Student: The target is a VapC family toxin of a type II toxin-antitoxin system from Actinomycetes: MSSVLLDTHVVLWLATSPERVPPNLTASLTKAEHLFVSPVSAFELAQKARFGRLPQAEAVLARWGELLERMIATELPLTGSEMLHAGSLRWEHRDPFDRLIVAQAQLFGLTVATKDEAIRGFGAVSCEAWE

The starting antibody Fv is: VH: EVQLVESGGGLVKPGGSLKLSCAASGFTFSSYHMSWVRQTPEKRLEWVAMIYSKGGKKYYPDSVKGRFTISRDNAKNTLYLQMSSLRSEDTAMYYCARPGFLNYIFYWGQGTLVTVSS VL: DIQMTQSPASQSASLGESVTITCLASQTEFSSYAWYQQKPGKSPQLLIYAVSTLDDGVPSRFSGSGSGTKFSFKISSLQAEDFVSYYCQQDYFGISTFGGGTKLEIK

Modelled complex:
């Protein structure tokens, strides 16, 4: 029944620092019928790695496809219509990565796994409990 | 109910060959990676092979690489381990295992015993 | 390659006591960490994954913790059925390594 889109930091933490993901959330993700990851997360990690802000991100990027296979996760397509939807969200939050995550979650009918309070507070998508 | 049932174990002489099978049921077999893990007489657990859900990628430790081949038949819900050039140190209980999220092994079969002895 | 050093190899304890088992990993990035229980004559069964997440049906007296290279597994208020063997595991992109095991024995 549950289909979940993983936000970027959740993908990273599950791969590198799983203790940073709450145990109940980890259990819920393990039981989810479908897990999804956005190509937006690959871009965000690549950007942060280039700026030297996430040393662990370089290894994740080098093995991106293998990581998704380990998660038994599906990478979502990213189309122009999804980009238009993200840009058109009536949301004051300017972060383009967060807007794309929310837009894809809405279009594919997904719950979002995220710690990001802006996404959780927007109310346009359901979020997994951060507990 | 997830079930994994191994078969094909037995006594074999050094240098011999043996093919293990694992019949899987209770889940969509083609959606999951599969592994073989063995337990030696000294009770050490050793991973021996992993195959991706679609069968394209296979991984082995150096101790068995070139001698063991993992394969799967997704139409028959069956996992295989072809073992050749067997050595006495390959004597173990061989478990079929279903890794899940991030390769945690949520399900294990009951095992099939392989004894390599002259 | 990845190595897991599990200690102690055996531990005696009384009912109601607590015990802690430790595993040291040789590599920390991109690793999955788990703990398994094995009863005599049975296959291993997952208890804890993702460092601290209990598998379904695992009693709350079991717990896991750790970060970096050191991971701990604790059983509080030991019950008779807990005096069996325990293994840690590290998986790195499909390459799995198990600790040497800990046999827990009743005093």
């Amino acid at each position: 029944m549950s289909s979940v889109l993983l936000d970027t930091h959740v993908v990273l933490w599950l791969a590198t620092s799983p203790e940073r993901v709450p145990p109940n959330l980890t259990a819920s993700l393990t039981k989810a019928e479908h897990l999804f990851v956005s190509p937006v997360s690959a871009f965000e990690l690549a950007q942060k790695a280039r700026f030297g802000r996430l040393p662990q991100a370089e290894a994740v990027l080098a093995r991106w496809g293998e990581l998704l296979e380990r998660m038994i996760a599906t990478e979502l397509p990213l189309t122009g219509s999804e980009m238009l939807h993200a840009g058109s969200l009536r949301w004051e939050h300017r972060d383009p990565f967060d807007r794309l995550i929310v837009a894809q979650a809405q279009l594919f009918g997904l719950t979002v796994a995220t710690k990001d309070e802006a996404i959780r507070g927007f109310g346009a998508v359901s979020c997994e409990a951060w507990e | 109910e997830v079930q994994l049932v191994e078969s094909g174990g037995g006594l074999v002489k050094p240098g011999g060959s043996l093919k293990l099978s694992c019949a899987a049921s209770g889940f969509t077999f083609s959606s999951y990676h599969m592994s073989w893990v063995r337990q030696t007489p000294e009770k050490r657990l050793e991973w021996v092979a992993m195959i991706y859900s679609k069968g394209g990628k296979k991984y082995y430790p150096d101790s068995v690489k070139g001698r063991f081949t993992i394969s799967r038949d997704n139409a028959k819900n069956t996992l295989y381990l072809q073992m050749s050039s067997l050595r006495s140190e390959d004597t173990a209980m061989y478990y079929c295992a279903r890794p899940g999220f991030l390769n945690y092994i949520f399900y294990w079969g009951q095992g099939t015993l392989v004894t390599v002895s002259s | 390659d990845i190595q897991m050093t599990q200690s102690p190899a055996s531990q005696s304890a009384s009912l109601g006591e607590s015990v802690t088992i430790t595993c040291l990993a040789s590599q920390t990035e991109f690793s999955s960490y788990a703990w398994y229980q094995q009863k005599p004559g049975k296959s291993p069964q997952l208890l804890i994954y993702a460092v601290s997440t209990l598998d379904d049906g695992v009693p709350s007296r079991f717990s896991g913790s750790g970060s970096g290279t050191k991971f701990s597994f604790k059983i509080s208020s030991l019950q008779a059925e807990d005096f069996v063997s325990y293994y840690c595991q590290q998986d790195y992109f499909g390459i799995s390594t198990f600790g040497g095991g800990t046999k827990l024995e009743i005093k």

How does it sit?

Tutor: Every structure and binding effect here is computed, not measured. H: and L: mark the antibody's heavy and light chains, each numbered sequentially; unprefixed residues are the target's. The Fv lies mostly across helices. H:F101 and H:L102 cover a hydrophobic patch around L14 and M71, while L:D91, H:K57 and L:D56 form salt bridges with R70, E69 and K31, respectively.

Student: What happens with L:F30Y, L:T53Y and L:F93D?

Tutor: L:F30 touches the A15 backbone and residues including A59 and V60, L:T53 meets P23, T26 and A27, and L:F93 rests on R63, E66, L67 and R70. Predicted binding is far weaker, and no reliable pose emerges. Trading a ring for a negative charge near E66 may hurt, but the swaps aren't separated.

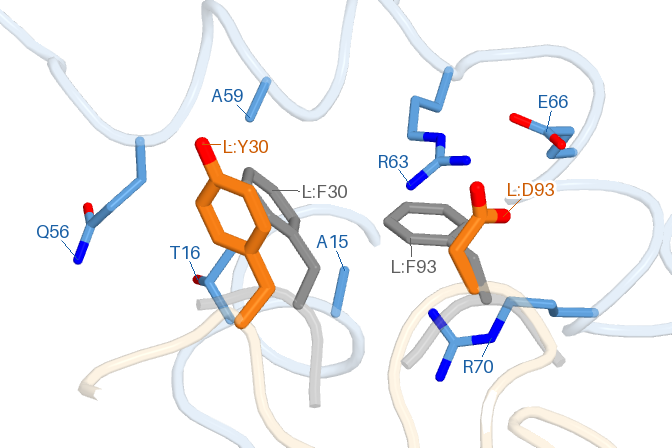
L:F30Y and L:F93D are overlaid on the earlier pose near A15, A59, R63 and E66, with old side chains gray, new ones orange and target residues blue. Throughout, dashed lines are the polar contacts of just the one model drawn; the text goes by what most predictions agree on, which may be fewer bonds.

Student: And H:Y59W with L:D91N?

Tutor: H:Y59 hydrogen-bonds to E66, and L:D91 pairs with R70. The design underperforms in silico. Tryptophan finds no lasting contact and neutral asparagine only grazes R70, so the lost polar links probably explain it.

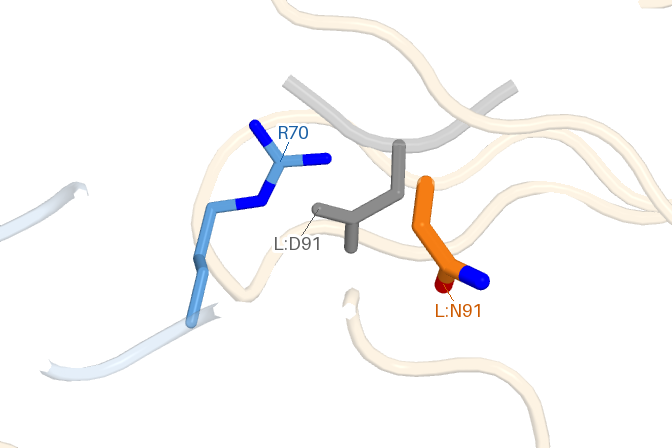
L:D91N is shown beside R70.

Student: What about L:F30L and L:G94D?

Tutor: L:F30 lies against A15, T16, Q56, A59 and V60; L:G94 has no steady partner. This pair comes out ahead in the prediction and becomes the template, the design that later swaps build on. Leucine keeps the hydrophobic contacts with A15, A59 and V60, while aspartate lands near the like-charged E66. The contacts don't explain the gain.

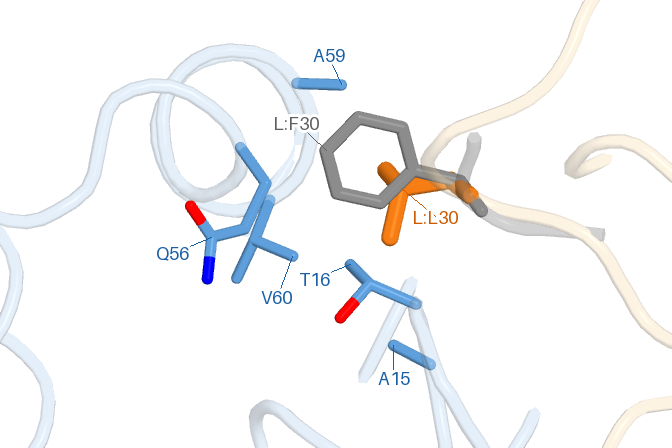
L:F30L is shown with A15, T16, Q56, A59 and V60.

Student: Suppose we make H:F101D and L:F93L?

Tutor: H:F101 nestles against L14, T30, L35 and M71, and L:F93 covers the stretch from R63 to R70. The design is predicted to bind far worse, with no trustworthy pose. Burying a charge in that greasy patch is the likely problem, though it isn't tested alone.

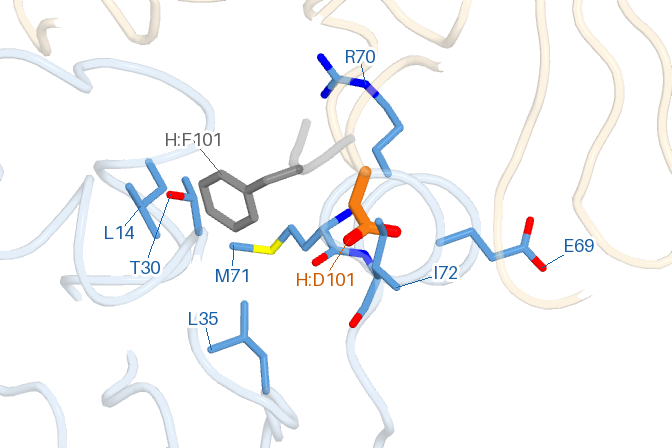
H:F101D is overlaid on the earlier pose near L14, T30, L35 and M71.

Student: How do H:Y52L and L:V51G fare?

Tutor: H:Y52 leans on E69, and L:V51 brushes P18 and E19. They come out behind in the prediction. Leucine still reaches E69, but glycine loses touch, and L:S32 loses its hydrogen bond to R70. Smaller side chains may support the loops less well, despite new hydrogen bonds elsewhere.

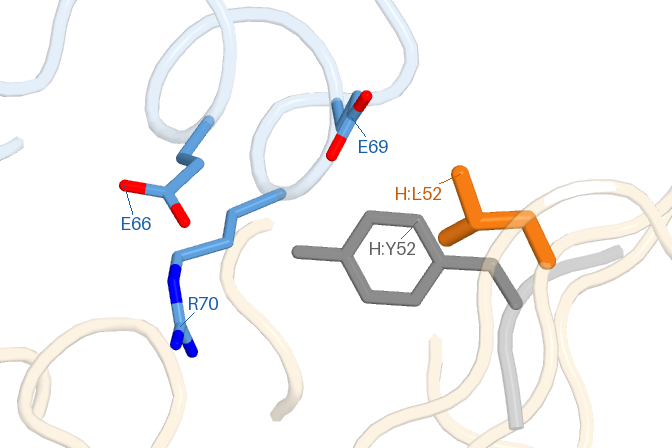
H:Y52L is shown with E66, E69 and R70.

Student: What of H:L102I, L:S31T and L:S32V?

Tutor: H:L102 contacts L14, M71 and R70, bonding backbone to backbone with the last. L:S31 grazes A15, and L:S32 hydrogen-bonds to R70. Predicted binding is weaker. Isoleucine keeps the backbone bond but stops packing against R70, valine cannot replace serine's hydrogen bond, and threonine adds little. A looser hold on R70 may be responsible.

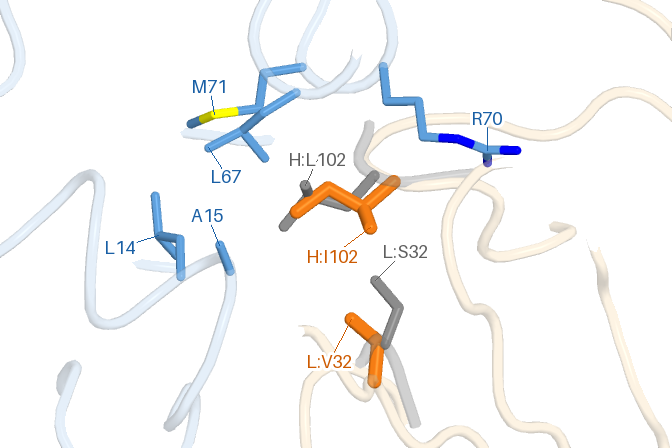
H:L102I and L:S32V are shown with L14, A15, L67, R70 and M71.

Student: And L:A50Y, L:F93D and L:D94R together?

Tutor: L:A50 skims P18, E19 and T26, L:F93 lies along the R63 to R70 helix, and L:D94 sits near E66. The design underperforms badly in silico. Tyrosine bonds to the W13 and L14 backbone and arginine meets E66, but H:L102 loses L14, and L:D93 faces E66 with like charge. Those costs seem to outweigh the new contacts.

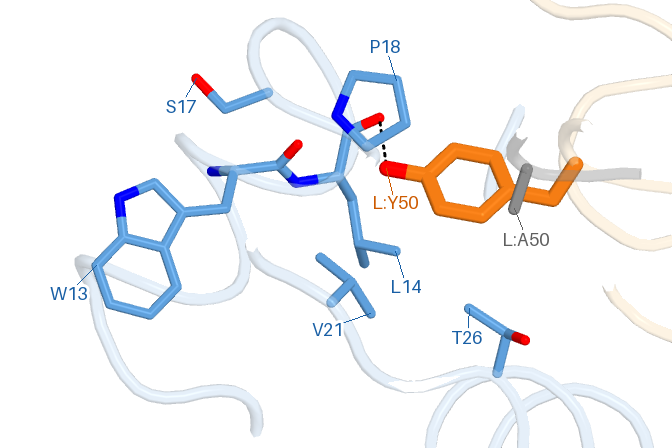
L:A50Y is shown with W13, L14, P18, V21 and T26.

Student: What do H:F106I and L:D91K do?

Tutor: H:F106 rests on T30, and L:D91 holds R70 by a salt bridge and a backbone hydrogen bond. Predicted binding is much weaker, and the pose becomes uncertain. Lysine would likely repel R70. Together with the asparagine design, this suggests the acid matters, though both include another swap.

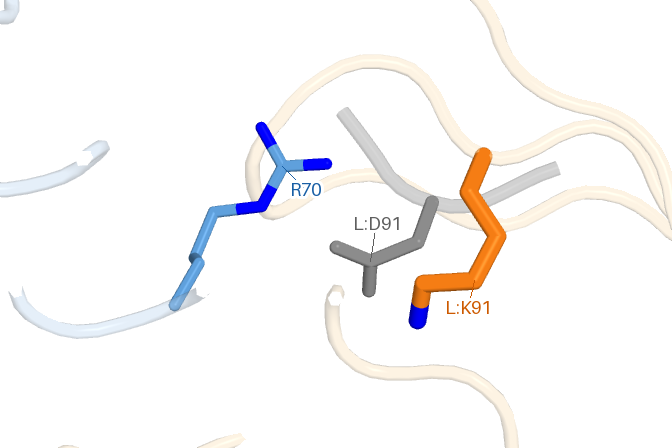
L:D91K is shown with R70.

Student: How about L:S32W and L:S52N?

Tutor: L:S32 hydrogen-bonds to R70, and L:S52 just reaches P23. The pair outperforms the template in silico and replaces it. Tryptophan bonds to the A15 backbone and packs against A15 and L67, asparagine meets E19, and H:M50 and H:Y52 close in on R70. Unlike valine, tryptophan offers both reach and a hydrogen-bond donor, which may account for the gain.

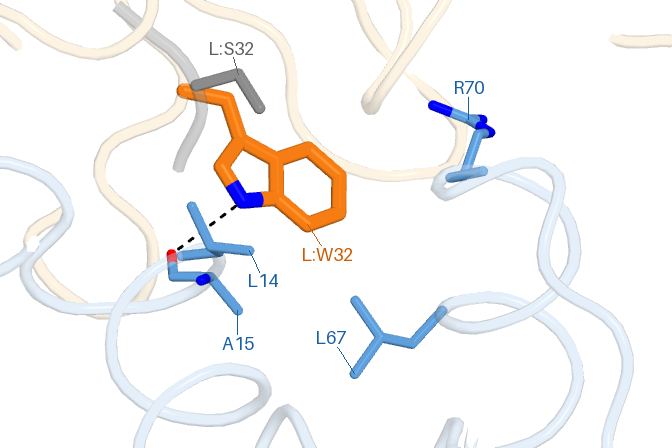
L:S32W is shown with L14, A15, L67 and R70.

Student: What comes of H:G56S, H:P99L and H:N103D?

Tutor: H:G56 and H:P99 have no stable target contact, while H:N103 lies against R70. The design is predicted to bind better, so all three swaps enter the template. Aspartate adds a salt bridge to R70, plausibly offsetting the lost one between H:K57 and E69. Serine and leucine stay off the target but could influence loop shape.

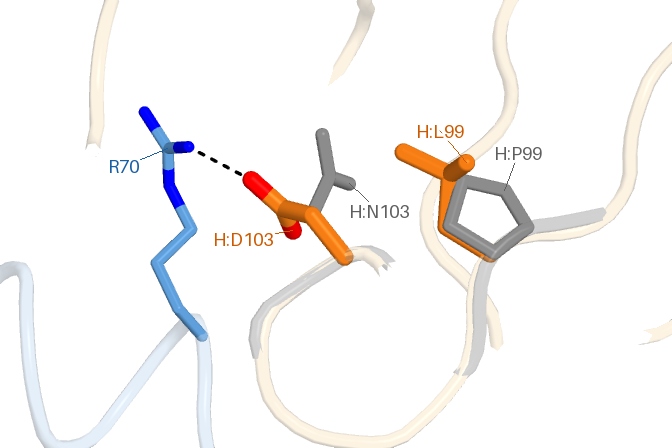
H:N103D and H:P99L are shown with R70.

Student: And H:F101L, H:D103G and L:F93L?

Tutor: H:F101 fills the hydrophobic patch, H:D103 pairs with R70, and L:F93 covers R63, E66 and L67. Predicted binding is about the same, so the template stays. H:L101 shifts to T30, A32, L35 and I72, and L:L93 keeps R63 and E66. Glycine makes a backbone hydrogen bond to R70, and H:H33 gains contacts as H:L102 loses them. The changes apparently balance.

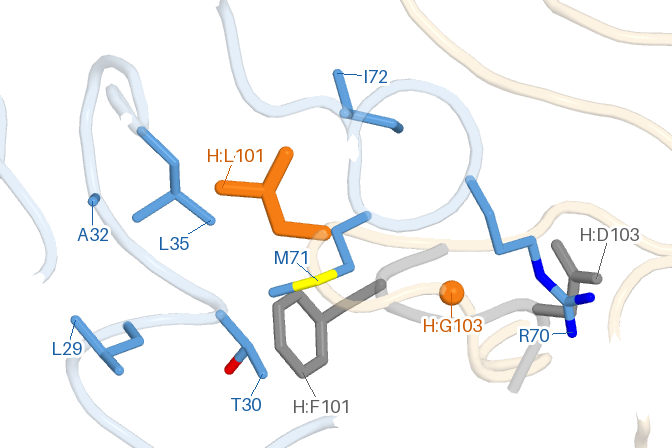
H:F101L and H:D103G are shown with T30, A32, L35, R70, M71 and I72.

Student: What happens with H:S31F, H:D103F and L:F93R?

Tutor: H:S31 has no regular partner, H:D103 bridges to R70, and L:F93 lies on R63, E66 and L67. This design comes out far behind in the prediction. H:F31 finds nothing, H:F103 touches R70 without a salt bridge, and L:R93 crowds the positive R63. Repulsion probably compounds the lost attraction.

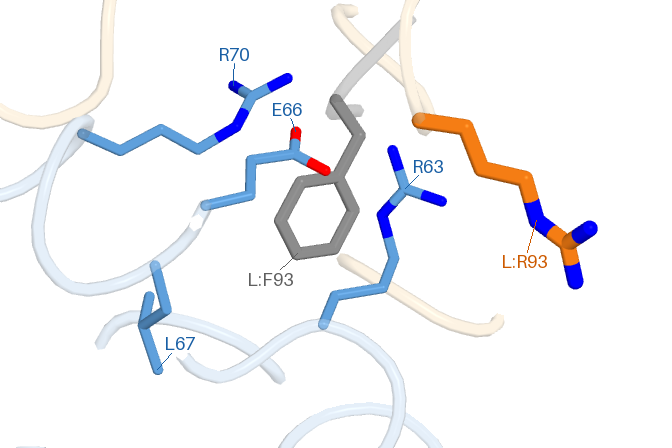
L:F93R is shown with R63, E66, L67 and R70.

Student: What about H:Y52F, L:Y92I and L:F93Y?

Tutor: H:Y52 contacts E69 and R70, L:Y92 grazes A15 and A59, and L:F93 sits as before. The result is roughly level in silico, leaving the template unchanged. Both new rings keep their predecessors' contacts, while isoleucine makes no steady one. The hydroxyl seems to matter little at either ring position.

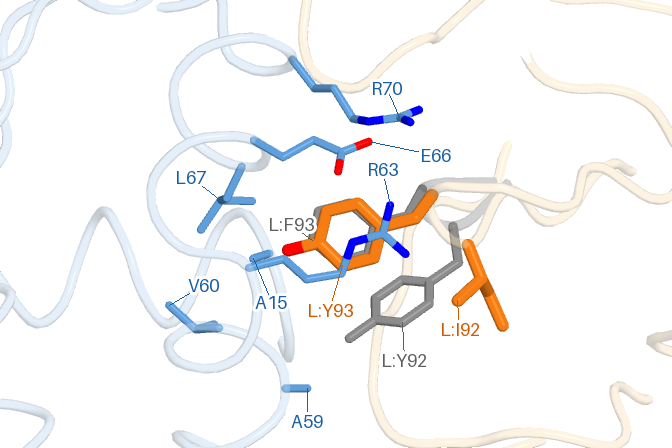
L:F93Y and L:Y92I are shown with A15, A59, R63, E66, L67 and R70.

Student: And H:K57R, H:D103L and L:N52Y?

Tutor: H:K57 only skims E66, H:D103 pairs with R70, and L:N52 lightly touches E19 and P23. The design is predicted to bind worse. Arginine bridges to E66 and E69, and tyrosine bonds to the E19 and V21 backbone. But leucine forfeits the R70 salt bridge, and H:M50 and H:Y52 lose R70 too, which may matter more.

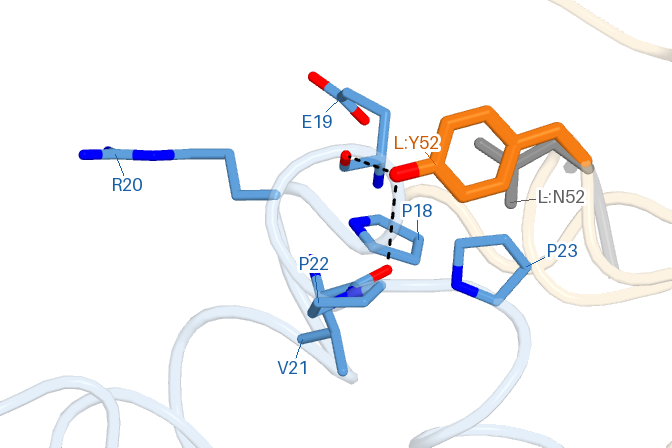
L:N52Y is shown with E19, V21 and P23.

Student: Which design is best overall?

Tutor: The one carrying L:F30L, L:G94D, L:S32W, L:S52N, H:G56S, H:P99L and H:N103D: VH: EVQLVESGGGLVKPGGSLKLSCAASGFTFSSYHMSWVRQTPEKRLEWVAMIYSKGSKKYYPDSVKGRFTISRDNAKNTLYLQMSSLRSEDTAMYYCARLGFLDYIFYWGQGTLVTVSS VL: DIQMTQSPASQSASLGESVTITCLASQTELSWYAWYQQKPGKSPQLLIYAVNTLDDGVPSRFSGSGSGTKFSFKISSLQAEDFVSYYCQQDYFDISTFGGGTKLEIK

Its predicted binding is far stronger than the starting design's, and its modelled interface is confident. Here L:D94 also forms a salt bridge with R63, though it remains near E66.

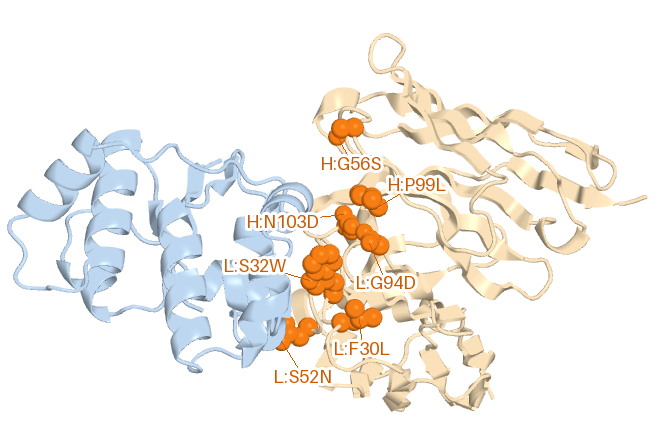
The final complex shows the target in pale blue and the binder in pale orange, with side chains that differ from the start as orange spheres.

Student: So what does this target want from a binder?

Tutor: Swaps always come in groups, so individual credit is inferred. The predictions favor surrounding R70, with acids at L:91 and H:103 and packing from H:M50, H:Y52 and H:L102. They favor a hydrophobic residue at H:101 for the patch around L35, tryptophan at L:32 to reach the A15 backbone, and an uncharged phenylalanine, tyrosine or leucine at L:93. H:Y59 on E66, L:Y49 on T30, L:T53 near P23 and L:D56 on K31 persist around the rim.

They disfavor charge at H:101, either charge at L:93 between R63 and E66, and lysine at L:91. Glycine at H:103 is tolerated in one combination, but designs with bulky hydrophobic residues there fall behind, even when they gain contacts elsewhere.